# Fitting a minibinder to a VOC domain protein

The surface this binder covers combines helices, a stretch of strand and several loops, with nonpolar side chains lying among charged and polar ones. It belongs to a VOC domain-containing protein from Alphaproteobacteria.

Target sequence: MIGYVMVGTNDIKQSLKLYDKILPFAGMKKIESTSDYVGYASIFSDDEKITFYITKPYNGKNATFGNGSMIAFLCQDKQSVDNFHRIGLENGAKDEGAPGFRPGYEDYFSYLRDFDGNKICAYYELSK

Starting binder, 63 residues: QKKKMIVFEAKNFKEAVSAMLRALTKLVKKTKDDEEFQEIFDKLYEAVKKQKGKGKMVVAVYV

Structure prediction before any mutation:
Amino acid sequence: MIGYVMVGTNDIKQSLKLYDKILPFAGMKKIESTSDYVGYASIFSDDEKITFYITKPYNGKNATFGNGSMIAFLCQDKQSVDNFHRIGLENGAKDEGAPGFRPGYEDYFSYLRDFDGNKICAYYELSK
Amino acid sequence: QKKKMIVFEAKNFKEAVSAMLRALTKLVKKTKDDEEFQEIFDKLYEAVKKQKGKGKMVVAVYV
Repeated sequence: MIGYVMVGTNDIKQSLKLYDKILPFAGMKKIESTSDYVGYASIFSDDEKITFYITKPYNGKNATFGNGSMIAFLCQDKQSVDNFHRIGLENGAKDEGAPGFRPGYEDYFSYLRDFDGNKICAYYELSK
Repeated sequence: QKKKMIVFEAKNFKEAVSAMLRALTKLVKKTKDDEEFQEIFDKLYEAVKKQKGKGKMVVAVYV
């Protein structure tokens, strides 16, 4: 069980403007916001434990993204995947793969990069 | 200004969340203020959460 994940940012205010608008479509709600980090929890969880953080790096150096790293957010339907992606683009994210099916997969995926180059996925599991 | 009411019905909590997200899609386009967006989302979420476990739900929120 993963307790939480963190992605780094060089500009908290810019980053939260993006994530505050897209994460609701992945069933997540902002719980905590400081000058150093922002935390989001599942709206389906009764305890509101933060499972996703956007943070300034603890060591004080520039945030970087890891090549090959990605965070995938589970959406409730294909429309939420479409909205996550479209609203992300409208709020400054970069396109990394339009919503759609991929060869050999039944699920519905979309991909973005945030302002810091972190790769994020929104997807819906058709088989569940 | 005249208050607007967001109203939806749902068979269960999962469908109520889906209806809430459809309402949020429209609000993202219309709200300039990030604080206003977040406030409306908080109201809708609390209204949906309040009815969790009740079976069929009717959610009505003034925004």

All structures here, and all gains, losses and ties, are computational estimates rather than measurements. Each design makes replacements in the parent sequence, the best binder so far.

## Design 1: Val17Gly

Problem: What happens when Val17, in the binder's first helix, loses its side chain?

Solution: The design ranks higher and becomes the parent sequence. The starting binder has no reliable pose, whereas Gly17 sits lightly against target Ile43 and Phe44. Removing bulk may let the helix approach this loop.

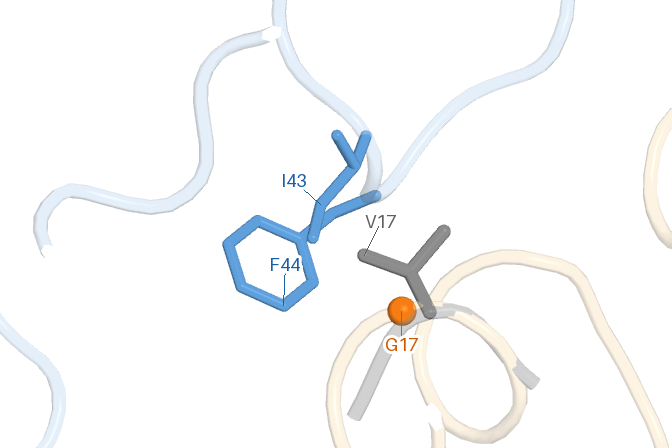
Val17Gly near target Ile43 and Phe44, with the old binder overlaid on the new pose, the old side chain gray, the replacement orange and target residues blue. The close-ups each come from a single predicted structure, whose polar contacts are dashed; only those that persist from model to model count as bonds in the text.

## Design 2: Gln38Glu and Lys52Leu

Problem: How does the binder fare with an acid in its second helix and leucine at loop position 52?

Solution: Predicted affinity is lower, so neither is kept. Gln38 hydrogen-bonds to the backbone of target Asp20. Glu38 instead forms a salt bridge with target Lys21 but lies near Asp20's negative charge. Leu52, like lysine, rests against target Asp46. Repulsion may contribute, though the effects cannot be separated.

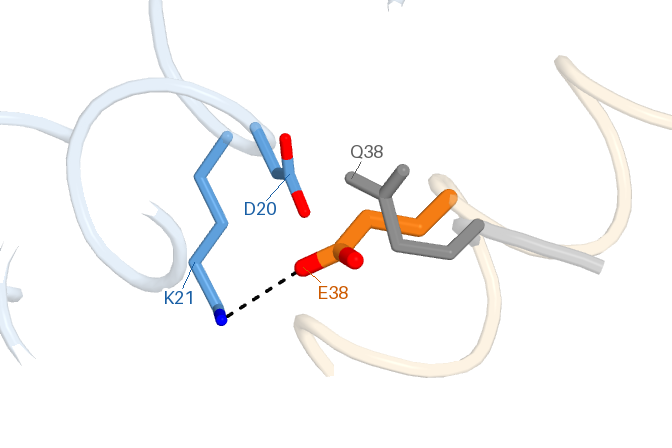
Gln38Glu beside target Asp20 and Lys21.

## Design 3: Tyr45Asn

Problem: What does a small amide do in place of the second helix's Tyr45?

Solution: The modelled interaction gets much weaker, and tyrosine stays. It lies against target Lys29, Ile31 and Ile43 and hydrogen-bonds to Glu48. Asparagine, which yields no reliable pose, probably lacks the reach and surface for both jobs.

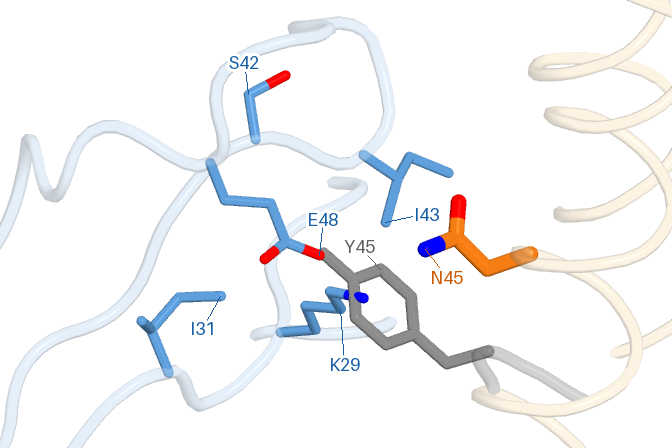
Tyr45Asn with target Lys29, Ile31, Ile43 and Glu48.

## Design 4: Lys52Tyr

Problem: How does an aromatic ring suit the binder's loop?

Solution: This design ranks far lower and is dropped. Lys52 rests against target Asp46, while the variant cannot be placed confidently. Losing a positive charge beside an acid may matter in this parent sequence.

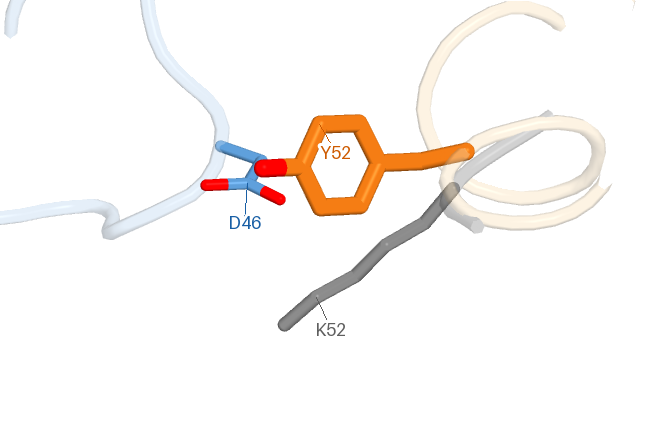
Lys52Tyr near target Asp46, overlaid on the earlier pose.

## Design 5: Gly17Ile and Lys49His

Problem: What follows from placing isoleucine in the first helix and histidine in the second?

Solution: Predicted affinity is lower, and both are discarded. The pose becomes uncertain. Isoleucine may crowd target Ile43 and Phe44, while mostly neutral histidine would struggle to reproduce Lys49's salt bridge with target Glu48. Either could be responsible.

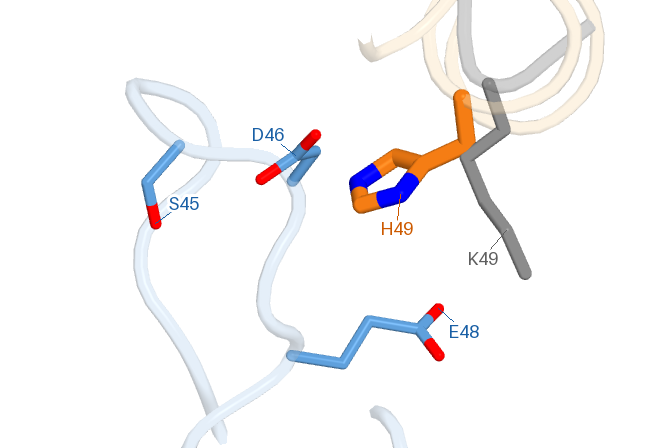
Lys49His near target Ser45, Asp46 and Glu48, overlaid on the earlier pose.

## Design 6: Gln38Lys

Problem: What does a positive charge do at binder position 38?

Solution: The design ranks lower, so glutamine remains. Its hydrogen bond to the backbone of target Asp20 gives way to an uncertain pose. With target Asp20 and Lys21 adjacent, either charge may meet a repelling neighbour.

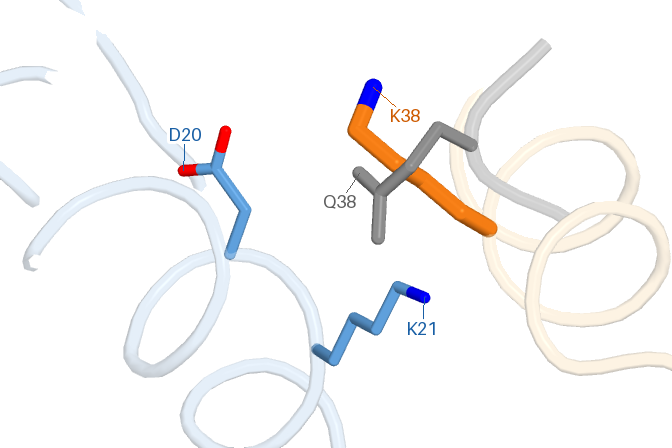
Gln38Lys beside target Asp20 and Lys21.

## Design 7: Leu21Val

Problem: What does shortening Leu21 in the first helix do?

Solution: The modelled interaction gets stronger, and valine is carried forward. Leucine presses against target Phe25 and Gln76, whereas valine only brushes Pro24, Phe25, Gly27, Ile43, Phe44 and Ser80. Binder Leu24 gains contact with target Pro24 and Phe25, and binder Phe37 shifts from target Pro24 to Ile87. The smaller residue may let its neighbours settle.

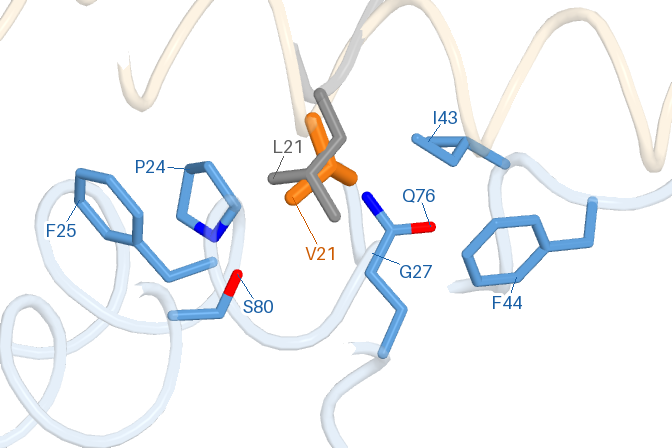
Leu21Val among target Pro24, Phe25, Gly27, Ile43, Phe44, Gln76 and Ser80.

## Design 8: Lys52Tyr

Problem: How does the loop tyrosine fare with Val21 present?

Solution: Predicted affinity is far lower, and lysine stays. Here Lys52 both touches target Asp46 and forms a salt bridge with it. Tyrosine cannot supply that charge pairing, and no dependable pose emerges.

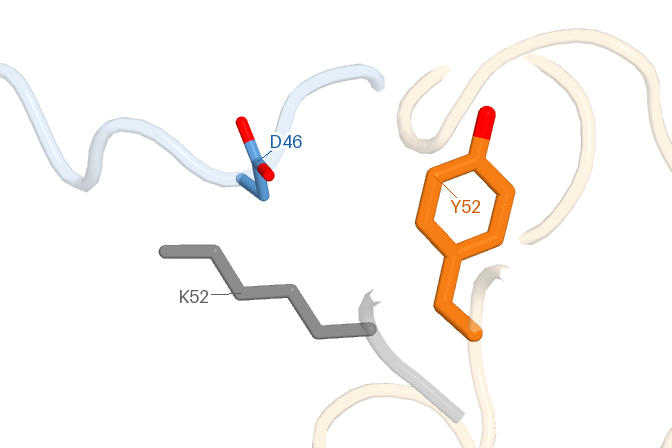
Lys52Tyr near target Asp46, overlaid on the earlier pose.

## Design 9: Glu35Asp

Problem: Does the length of this second-helix acid matter?

Solution: The ranking is essentially unchanged, as is the parent sequence. Neither residue touches the target consistently, which probably explains the tie.

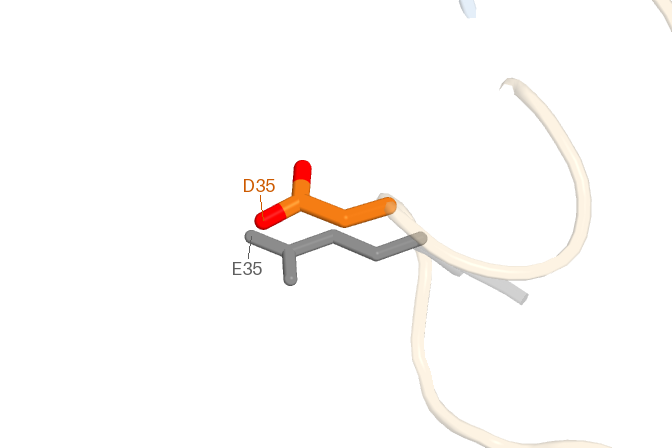
Glu35Asp, with no target residue close enough to draw.

## Design 10: Phe13Asn and Leu24Trp

Problem: What happens when the first helix loses one ring and gains another?

Solution: The modelled interaction gets much weaker, and neither is retained. Phe13 lies against target Ser45 and Asp46, and Leu24 against target Pro24 and Phe25, but the variant has no trustworthy pose. Asparagine may offer too little nonpolar surface, or tryptophan too much bulk.

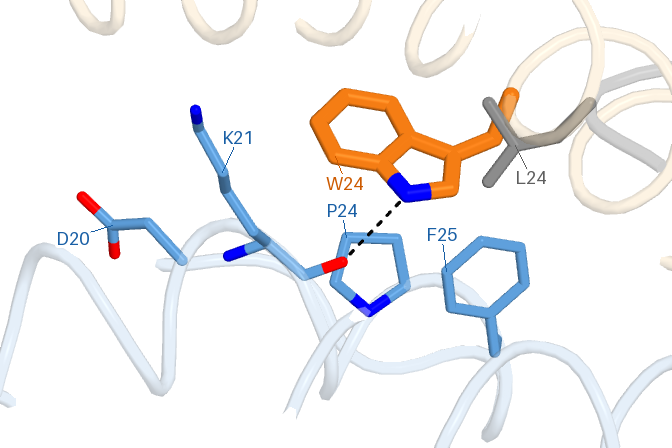
Leu24Trp near target Asp20, Lys21, Pro24 and Phe25.

## Design 11: Val21Leu and Asp34Ser

Problem: How does leucine at position 21 combine with serine in the second helix?

Solution: The pair ranks lower and is set aside. Leu21 presses on target Gly27, Ile43, Phe44 and Gln76, where valine's contacts are light. Ser34 still touches target Lys21 but lacks aspartate's complementary charge. Binder Gln38 also loses its hydrogen bond to target Asp20. The result fits the earlier preference for valine, though serine may contribute.

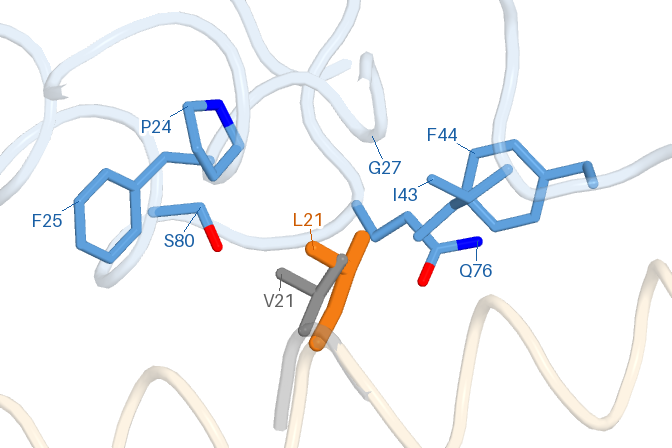
Val21Leu among target Pro24, Phe25, Gly27, Ile43, Phe44, Gln76 and Ser80.

## Design 12: Phe41Leu

Problem: What does exchanging this second-helix ring for leucine do?

Solution: Predicted affinity is much lower, so phenylalanine stays. Its ring spans target Pro24, Lys29 and Ile43, while leucine leaves the pose unresolved. Nonpolar character alone seems insufficient here.

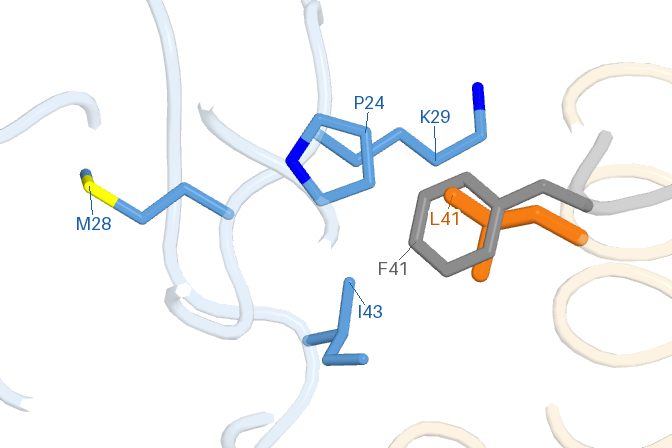
Phe41Leu with target Pro24, Met28, Lys29 and Ile43.

## Design 13: Phe13Val

Problem: How does a compact nonpolar residue suit binder position 13?

Solution: Predicted affinity is higher, and Val13 joins the parent sequence. It keeps phenylalanine's contacts with target Ser45 and Asp46 and adds Phe44, perhaps fitting the loop more closely. Binder Lys52 gains a hydrogen bond to the backbone of target Ser45, although binder Lys14 and Leu24 lose contacts.

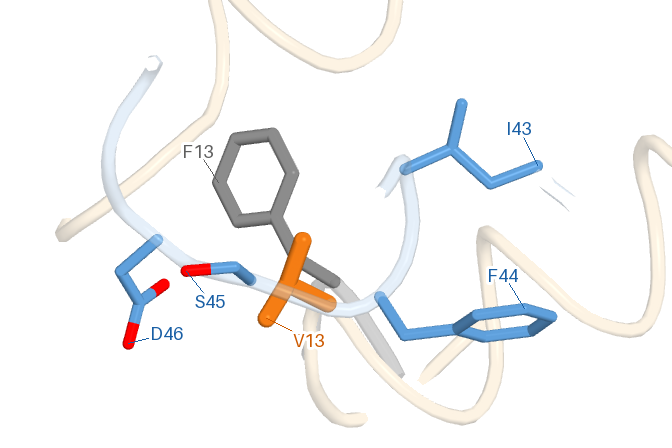
Phe13Val against target Ile43, Phe44, Ser45 and Asp46.

## Design 14: Thr25Asn and Lys52Tyr

Problem: What happens when a first-helix asparagine accompanies the loop tyrosine?

Solution: The design ranks higher, and both are carried forward. Thr25 touches only target Gln79. Asn25 adds contact with Phe25 and hydrogen bonds to Ser80 and Asn83, natural partners for an amide. Tyr52 stays against target Asp46 but loses lysine's hydrogen bond to Ser45.

Tyrosine's earlier losses make asparagine the likelier source of the gain. However, the parent sequence has changed too, and Lys52 no longer has a salt bridge to lose.

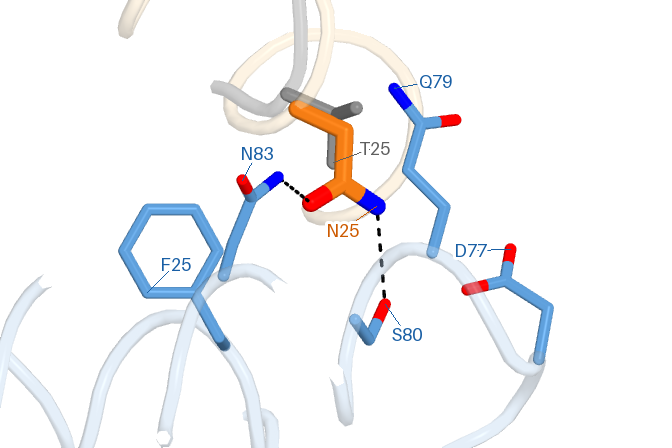
Thr25Asn near target Phe25, Gln79, Ser80 and Asn83.

## Design 15: Phe41Pro

Problem: What does proline do at position 41 of the second helix?

Solution: The modelled interaction gets far weaker, and Phe41 remains. Proline keeps contact with target Pro24 but loses Lys29 and Ile43, and may also distort the helix. Like leucine, it appears unable to replace the broad aromatic face.

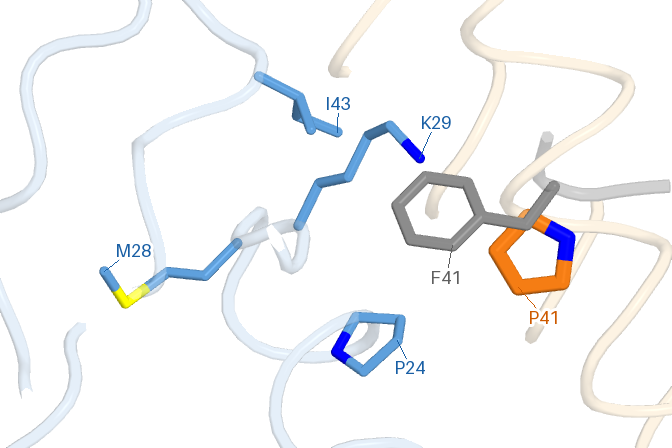
Phe41Pro with target Pro24, Met28, Lys29 and Ile43.

## Design 16: Gln38Leu and Glu39Arg

Problem: How do neighbouring leucine and arginine replacements affect the second helix?

Solution: Predicted affinity is higher, and both enter the parent sequence. Leu38 only grazes target Asp20, giving up glutamine's hydrogen bond. Position 39 has no lasting target contact before or after. These contacts do not explain the gain.

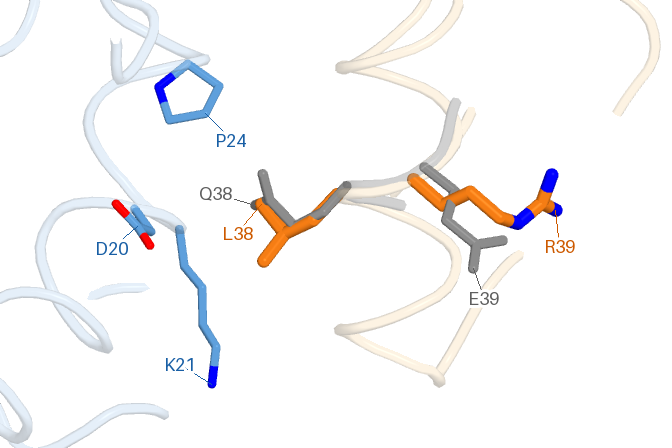
Gln38Leu and Glu39Arg near target Asp20, Lys21 and Pro24.

## Design 17: Lys14Arg and Asp34Val

Problem: What comes of arginine in the first helix and valine in the second?

Solution: The design ranks lower and is not kept. Arg14, like lysine, skims target Phe44. Val34 touches target Lys21 without aspartate's salt bridge, which binder Glu35 takes over. Binder Val13 also loses target Phe44, and binder Phe41 loses target Ile43. The substitute bridge may not make up for these changes.

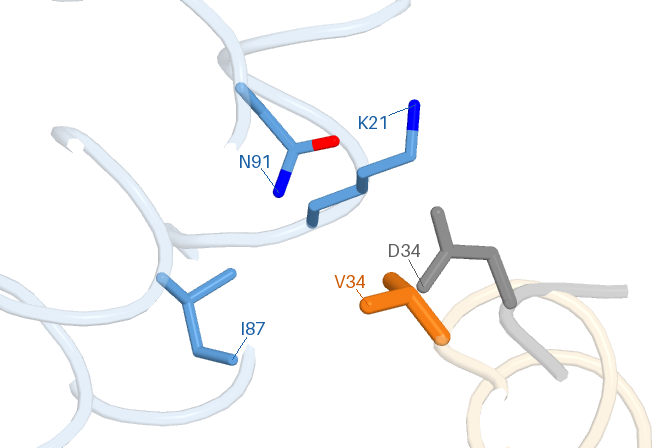
Asp34Val near target Lys21, Ile87 and Asn91.

## Design 18: Ser18Gln

Problem: What does a longer polar side chain do at first-helix position 18?

Solution: Predicted affinity holds about level, and serine stays. Glutamine keeps a backbone hydrogen bond with target Gln76, loses serine's other hydrogen bond to it, and lies against Gln76 and Phe44. Meanwhile, binder Val13 loses target Phe44. Gains and losses may cancel.

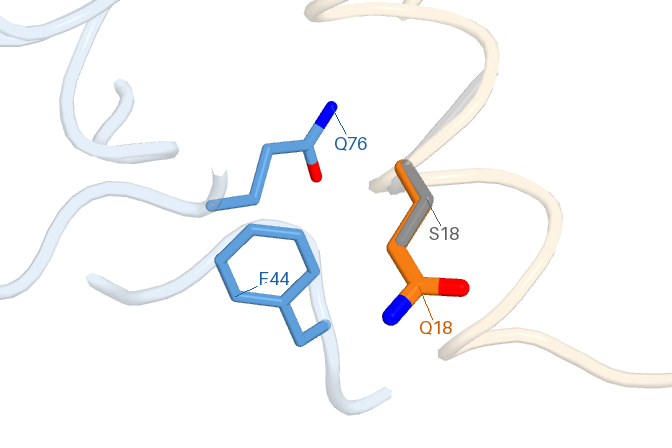
Ser18Gln beside target Phe44 and Gln76.

## Design 19: Lys14Arg and Lys29Ala

Problem: What happens when both of these first-helix lysines are replaced?

Solution: The design ranks about the same, leaving the parent sequence in place. Position 14 still skims target Phe44, and Ala29 gives up only a faint contact with target Gln79. This tie hints that Asp34Val caused the loss in design 17, without isolating it.

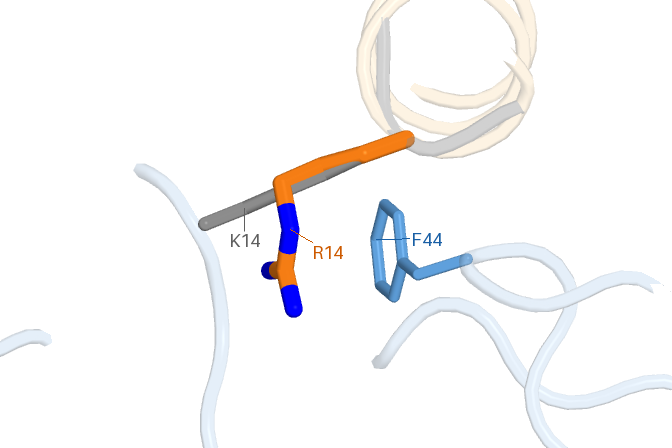
Lys14Arg beside target Phe44.

## The resulting binder

Design 16 is the best overall, ranking far above the start with a confidently predicted interface. It carries Phe13Val, Val17Gly, Leu21Val, Thr25Asn, Gln38Leu, Glu39Arg and Lys52Tyr.

Final sequence: QKKKMIVFEAKNVKEAGSAMVRALNKLVKKTKDDEEFLRIFDKLYEAVKKQYGKGKMVVAVYV

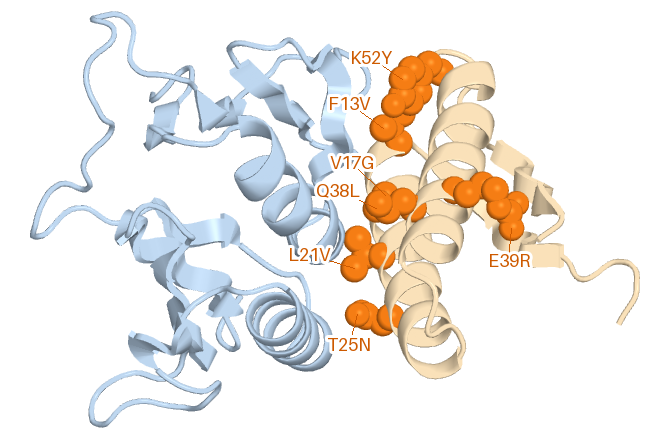
The final complex, with the target pale blue, the binder pale orange and side chains that differ from the start as orange spheres.

## What this target wants

The predictions favor aromatic residues on the binder's second helix: Phe41 across target Pro24, Lys29 and Ile43, and Tyr45 over target Lys29, Ile31 and Ile43, hydrogen-bonding to Glu48. On the first helix they favor compact residues, namely Val13, Gly17 and Val21. Binder Met20, Leu24, Val28 and Phe37 complete the nonpolar contact, though none is tested alone.

Polar partners surround this core in the model. Binder Ser18 hydrogen-bonds to target Gln76, and Asn25 to target Ser80 and Asn83. Binder Asp34, Asp42 and Lys49 form salt bridges with target Lys21, Lys29 and Glu48, respectively.

The predictions argue against shrinking binder positions 41 or 45, adding bulk at 17 or 21 and, more tentatively, charging 38, enlarging 24 or removing the acid at 34. Tyr52 is favored only in combination, having ranked far lower both times it is introduced alone.